# A nanobody against TsaE, substitution by substitution

The surface covered by the binder lay on TsaE, a tRNA threonylcarbamoyladenosine biosynthesis protein from an Actinomycetales bacterium. It was made up of loops, short stretches of helix and a little strand.

Target sequence, possibly one domain of the protein: MQIKSPEAMQALGKRIGAELKVGDVVALVGPLGAGKTELTKGIAAAFGIEEVTSPTFVIARSYRSNPPLIHMDAYRLLAGANPLFELEDLDLDAEKAITVIEWGGELVEKISNQYLEIQINRDSDIREVSIVGHGSRWQGFSI

Starting nanobody: EVQLVESGGGVVQPGGSLRLSCVASRIDFSTVIMAWYRQTPGNQRDWLATITSNGNTLYADSVKGRFTVSRDNAKNTVYLQMNSLRPEDTALYYCRDQLYWYWGQGTLVTVSS

The two are predicted to dock like this:
Amino acid sequence: MQIKSPEAMQALGKRIGAELKVGDVVALVGPLGAGKTELTKGIAAAFGIEEVTSPTFVIARSYRSNPPLIHMDAYRLLAGANPLFELEDLDLDAEKAITVIEWGGELVEKISNQYLEIQINRDSDIREVSIVGHGSRWQGFSI
Amino acid sequence: EVQLVESGGGVVQPGGSLRLSCVASRIDFSTVIMAWYRQTPGNQRDWLATITSNGNTLYADSVKGRFTVSRDNAKNTVYLQMNSLRPEDTALYYCRDQLYWYWGQGTLVTVSS
């Protein structure tokens, strides 16, 4: 699907957020500047969270919504000294939260074998977004 | 803008080995995560291996134990050592920078008797 503005990206995120349940994992996959954080803002808005920033200065950020929202930057984790140890050390309680992972392609399967993958291409001001379900939780999912 | 150039592809018999290279320019290579992908006709590009700026590596299950990714930051080069090659490894092989998602042109690997 084509997304033509930051506002449309946030609207897509809100529609996706409305379908999420506790324990769900969403991997946002795209290059720098693709709109991953704008999509996350939309997802968070579905849970009443109005201020979301990139977790660039921290690896993961938790929000006190119901259910809790975890927003994670896997690129920064991967760029660290020991990324798999750091992932384990975060002690993410993913079963009790909704987890959104920016840059999640390589690491998401360490967190869950059932996840929604959202691919964002950056060719121009228009973004091409693909949504791929992984595992039985997401079988037949579309929006 | 970033330029990536793959090389080292060719024809090899099953069980053989090849070493692919990818030379990067116009990027701060020592700080960037690099990855290898492959593509067969009519299919999307499949992730194979990632090497971080610190030299940590991650592999797809399909190639773990057979392929090794490495990097030489002094030469702005990432390598893919491919051992125990099988006919299903026949593909066009690409490197990609994982920050901006620039692709190379690809290098063809053919595994056949």

Numbering runs sequentially along each chain and follows no antibody scheme. The site took in the target's V29 to L32, Y75, the stretch from L78 to L84, and W103, E106, L107 and K110. All structures were computed, and each change in binding reflects a model's judgment of the interface rather than a measurement.

Each design was made from the best one so far, called the parent, and compared with it. The first parent was the starting nanobody, which could not be placed on the target with confidence.

## 1. Position 33

Once I to D at position 33 was introduced, the nanobody became a weaker binder in the prediction. The substitution put a negative charge in place of a hydrophobic side chain in CDR1, the first binding loop. Neither version had a reliable pose, so contacts could not explain the loss. The parent was kept.

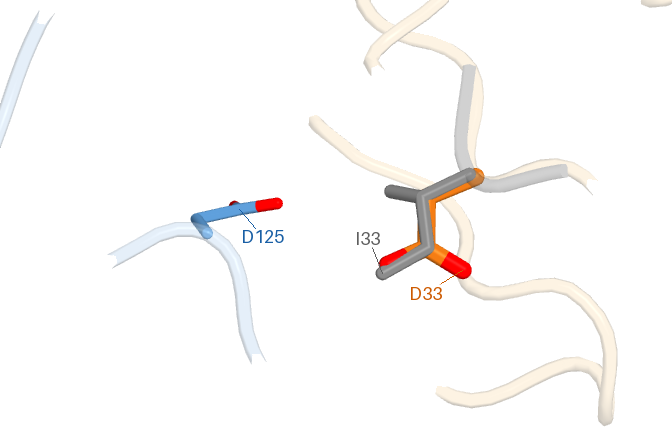
I to D at position 33 with target D125, the old binder laid onto the new pose; old side chains are gray, new ones orange and target residues blue. These views use one predicted model apiece and draw its polar contacts as dashes; some don't hold up in repeat predictions, and the text doesn't count them.

## 2. Positions 33, 53 and 99

The combination of I to L at position 33, S to P at position 53 and L to I at position 99 had about no effect on predicted binding. Isomers were exchanged in CDR1 and CDR3, and a rigid proline entered CDR2. The placement remained uncertain, so little could be learned about these positions, and the parent stayed.

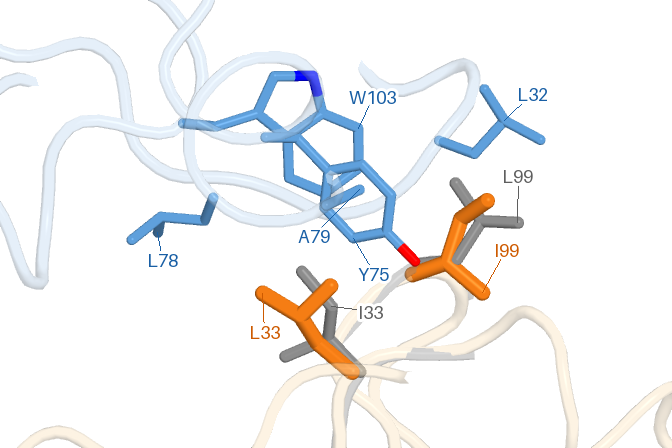
L to I at position 99 and I to L at position 33, with target L32, Y75, L78, A79 and W103.

## 3. Positions 52, 56 and 101

For T to Y at position 52, N to W at position 56 and W to Y at position 101, predicted binding moved downward. CDR2 gained large aromatic side chains while CDR3 took a smaller one. With no dependable pose before or after, the loss could not be traced, and the design was set aside.

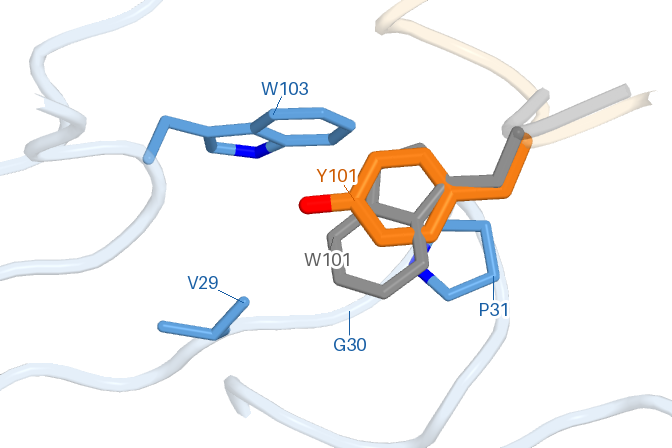
W to Y at position 101, with target V29, G30, P31 and W103.

## 4. Position 56

With N to W at position 56 adopted alone, the target was predicted to be held more tightly. A confident pose appeared, with the binder's W56 resting against target L78, P83 and L84. A broad indole ring suits such a nonpolar patch better than a small amide, and it probably anchored CDR2. This also suggested that the trouble in design 3 lay with one or both of the other substitutions. This design became the parent.

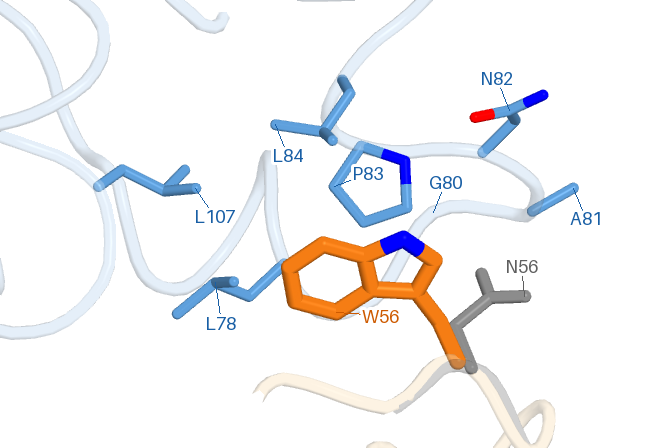
N to W at position 56, with target residues including L78, P83, L84 and L107.

## 5. Position 99

With L to E at position 99, the binder's modelled hold loosened sharply. The parent's L99, in CDR3, had nestled against target L32, Y75 and W103 while its backbone hydrogen-bonded to that of L32. The variant had no trustworthy pose. Burying a carboxylate among nonpolar and aromatic groups is costly, which probably explained the result. L99 was retained.

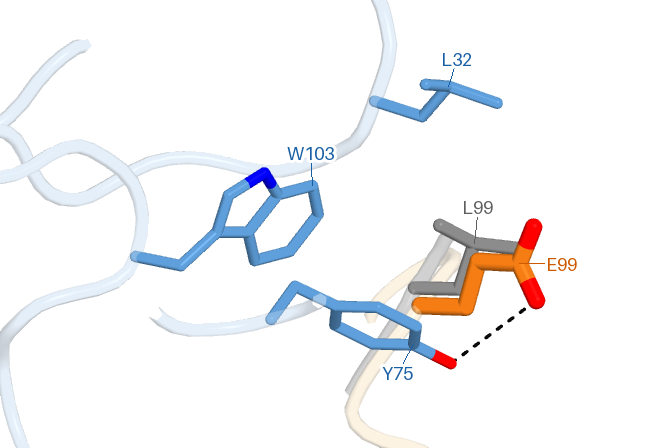
L to E at position 99, with target L32, Y75 and W103.

## 6. Position 33

After I to W at position 33, the nanobody was predicted to be a weaker binder. Its I33 had lain against target Y75 and L78, and with tryptophan there the placement became uncertain. Given the earlier loss with aspartate, this position seemed to need a side chain that was both nonpolar and modest in size. The parent stood.

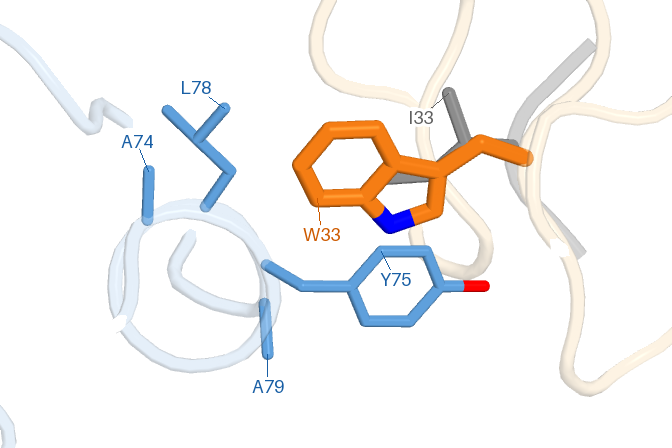
I to W at position 33, with target A74, Y75, L78 and A79.

## 7. Positions 50, 99 and 100

Together, T to N at position 50, L to M at position 99 and Y to D at position 100 had a strongly unfavorable effect on predicted binding. In the parent, T50 had touched and hydrogen-bonded to target E106, while L99 and Y100 both met target L32. No reliable pose survived. A charge beside that leucine was a plausible cause, but any of the substitutions could have contributed. None was kept.

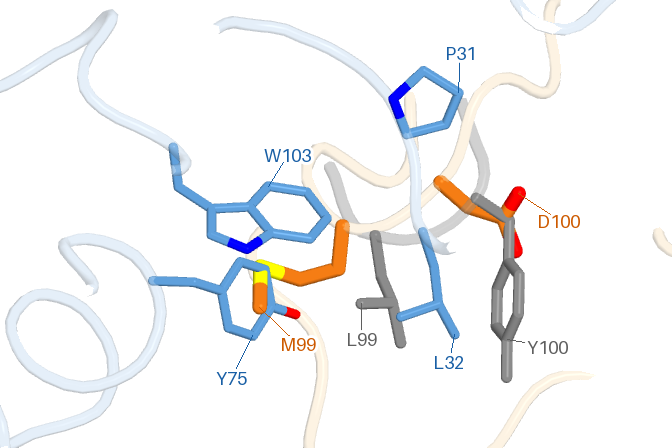
L to M at position 99 and Y to D at position 100, laid onto the parent's pose, with target P31, L32, Y75 and W103.

## 8. Positions 33, 52 and 99

For I to V at position 33, T to I at position 52 and L to F at position 99, the direction of predicted binding was downward. The original side chains had leaned on target Y75 and L78 (I33), L78 (T52), and L32, Y75 and W103 (L99). All the replacements were hydrophobic, yet the pose became doubtful, suggesting that shape mattered too. The parent was unchanged.

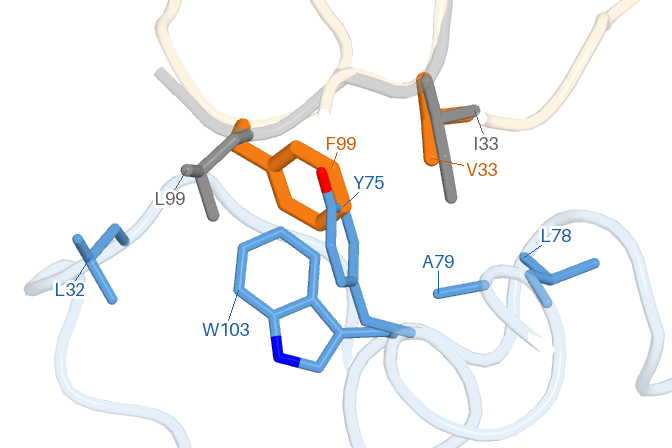
L to F at position 99 and I to V at position 33, laid onto the parent's pose, with target L32, Y75, L78, A79 and W103.

## 9. Positions 33, 98 and 99

When I to V at position 33, Q to N at position 98 and L to I at position 99 were combined, the target was expected to be held far more weakly. The binder's Q98 had hydrogen-bonded to target E106, and I33 and L99 had shared target Y75. Shortening the first two side chains and moving the branch of the third may have spoiled the fit, as the model no longer settled on a pose. The design was dropped.

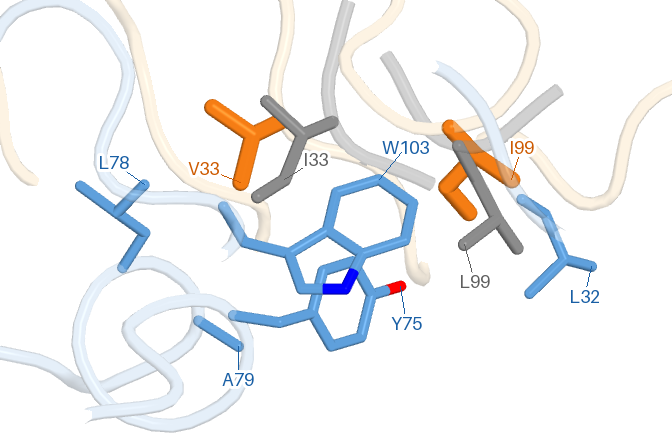
L to I at position 99 and I to V at position 33, with target L32, Y75, L78, A79 and W103.

## 10. Positions 52, 58 and 100

With T to V at position 52, L to R at position 58 and Y to R at position 100, the predicted hold loosened greatly. These binder positions had contacted target L78, E106 and L32, respectively. An arginine near E106 might in principle form a salt bridge, but no credible pose emerged to show one. The other arginine may have been ill suited to L32, though its effect was not isolated. The parent remained.

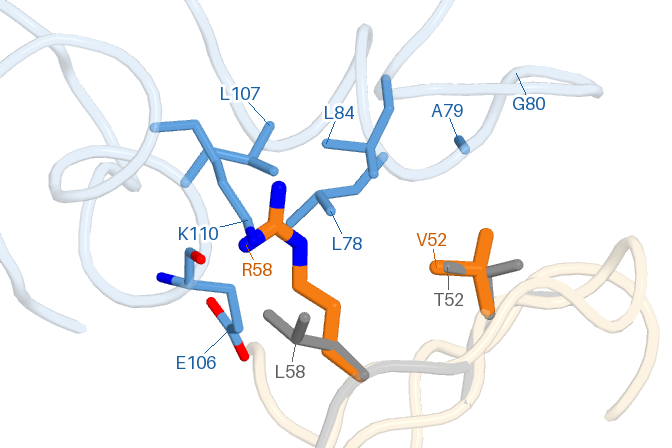
L to R at position 58 and T to V at position 52, laid onto the parent's pose, with target residues including L78, L84, E106 and K110.

## 11. Position 101

Once W to F at position 101 was introduced, the nanobody became a tighter binder in the model. Both rings lay against target V29, G30 and P31, so the local contacts did not explain the gain. Elsewhere, the binder's I33 gained a backbone hydrogen bond to target Y75, and its framework residue W47 reached target E106. The smaller ring may have let the whole binder seat better. F101 was carried forward.

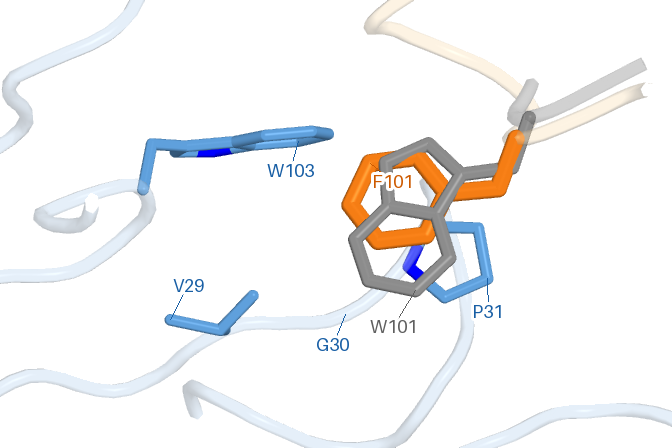
W to F at position 101, with target V29, G30, P31 and W103.

## 12. Positions 32, 52 and 54

The set of V to I at position 32, T to N at position 52 and N to I at position 54 had a strongly favorable effect on predicted binding. The binder's residue 32 only grazed target Y75, before and after. Where T52 had simply rested on target L78, N52 hydrogen-bonded to the backbone of L78 and G80 and touched A79. Position 54 traded a hydrogen bond to the A79 backbone for nonpolar contact with target A81, and the binder's I33 also reached A79.

An amide pairs well with exposed loop backbone, so CDR2 probably matched this stretch better, although no single substitution could claim the gain. All three entered the new parent.

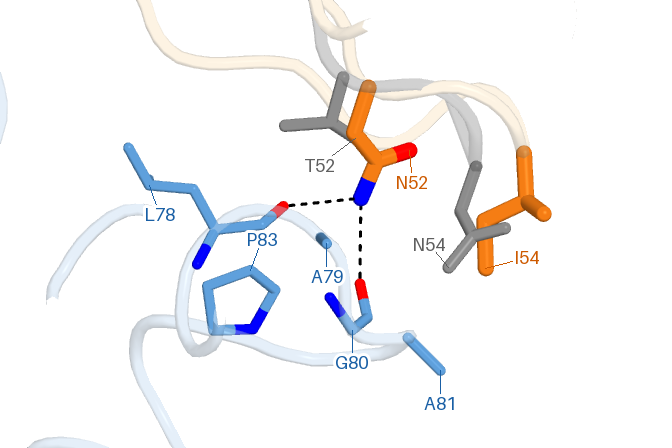
T to N at position 52 and N to I at position 54, with target L78, A79, G80, A81 and P83.

## 13. Position 52

For N to S at position 52, predicted binding fell steeply. S52 merely brushed target L78, losing the hydrogen bonds to the L78 and G80 backbone and the contact with A79. A new contact between binder L58 and target L84 did not compensate. Serine, like the earlier threonine, seemed to lack the reach and bonding geometry of the amide. N52 stayed.

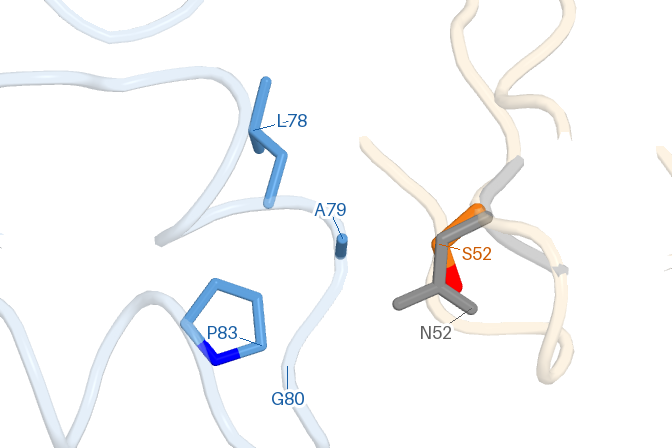
N to S at position 52, with target L78, A79, G80 and P83.

## 14. Position 100

With Y to E at position 100, the target was predicted to be held much more weakly. The binder's Y100 had covered target L32, and without it the pose was no longer dependable. Glutamate probably made a poor substitute for a ring against leucine, consistent with the earlier designs carrying aspartate or arginine here. The tyrosine was retained.

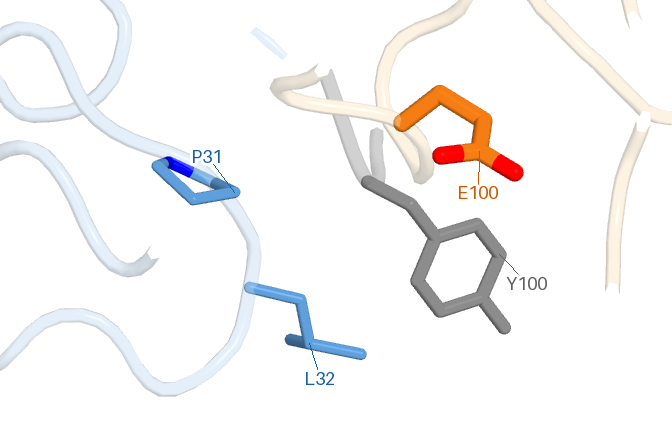
Y to E at position 100, laid onto the parent's pose, with target P31 and L32.

## 15. Positions 32, 56 and 99

With I to D at position 32, W to N at position 56 and L to D at position 99, the computed hold slackened severely. The binder's I32 had only skimmed target Y75, but W56 had covered target L78, P83 and L84, and L99 had met target L32, Y75 and W103. The model could not place the variant reliably. Designs 4 and 5 suggested that removing either W56 or L99 could have been enough. The parent was kept.

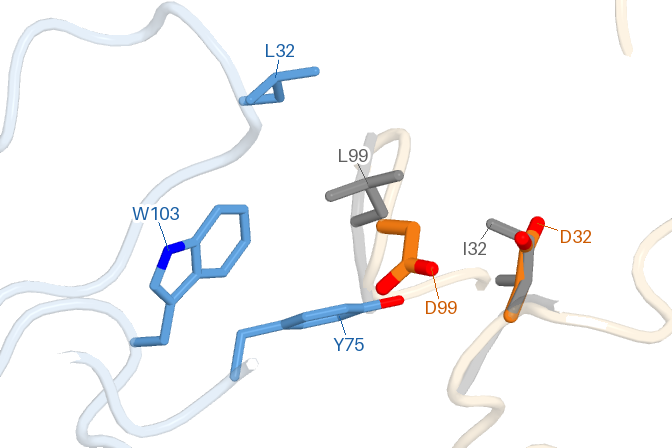
L to D at position 99 and I to D at position 32, laid onto the parent's pose, with target L32, Y75 and W103.

## 16. Positions 33, 52 and 100

Once I to A at position 33, N to V at position 52 and Y to S at position 100 were introduced, the nanobody became a far weaker binder by prediction, with no assured pose. Alanine and serine offered little surface to replace I33 against target Y75, L78 and A79, or Y100 against target L32. Valine lacked the side-chain hydrogen bonding that N52 had offered the target's backbone. Each probably cost something, and none was adopted.

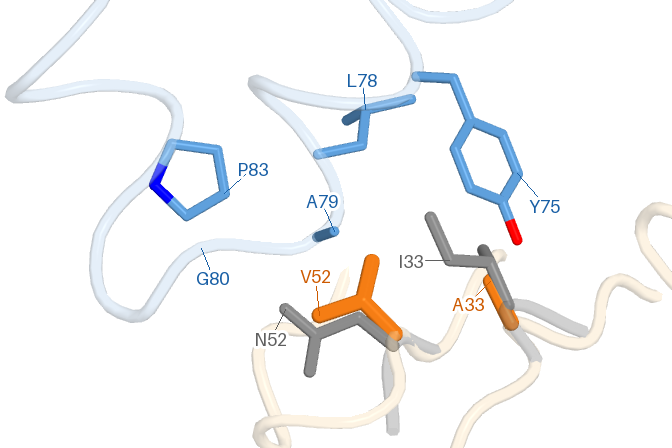
I to A at position 33 and N to V at position 52, laid onto the parent's pose, with target Y75, L78, A79, G80 and P83.

## 17. Position 98

The predicted effect of Q to N at position 98 was essentially null. The shorter amide still hydrogen-bonded to target E106, although the binder's N52 lost its contact with target A79. This tolerance hinted that the loss in design 9 came from position 33 or 99, though the parent had changed since then. Q98 was left in place.

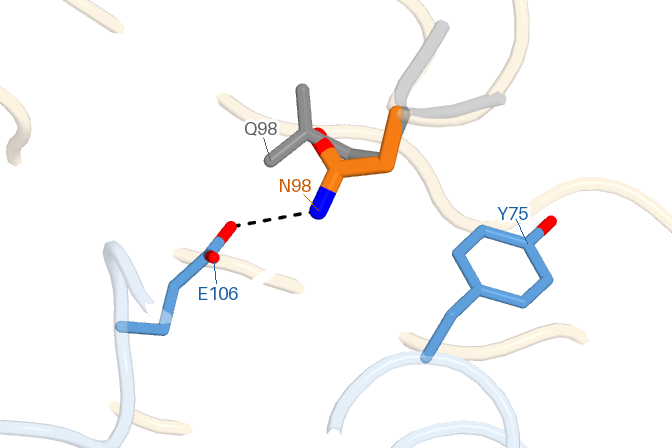
Q to N at position 98, with target Y75 and E106.

## What the target wants from a binder

The best design overall was design 12, which had a confident modelled interface and far better predicted binding than the start. It carried N to W at position 56, W to F at position 101, V to I at position 32, T to N at position 52 and N to I at position 54.

Final sequence: EVQLVESGGGVVQPGGSLRLSCVASRIDFSTIIMAWYRQTPGNQRDWLATINSIGWTLYADSVKGRFTVSRDNAKNTVYLQMNSLRPEDTALYYCRDQLYFYWGQGTLVTVSS

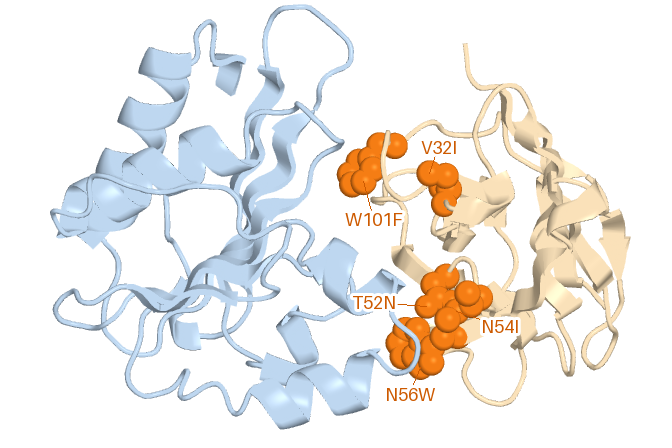
The final complex, with the target pale blue, the binder pale orange and the side chains that differ from the start as orange spheres.

The predictions favored well-fitted nonpolar side chains over much of this site. In CDR2, that meant a large aromatic at position 56 against target L78, P83 and L84, and in CDR1, isoleucine at position 33 against target Y75, L78 and A79. In CDR3, they favored leucine at 99 against target L32, Y75 and W103, tyrosine at 100 over target L32, and phenylalanine rather than tryptophan at 101 against target V29 to P31 and W103.

Polar groups were favored where they had a partner: asparagine at 52 for the backbone of target L78 and G80, and an amide of either length at 98 for target E106. The binder's W47, T50 and L58 also met E106, and I54 met target A81, but none of these was tested alone.

The predictions argued against negative charge at binder positions 33, 99 and 100, a bulky ring at 33, and a short hydroxyl side chain at 52. Even conservative hydrophobic swaps at 33 and 99 brought no predicted gain, though they were tried only in combination.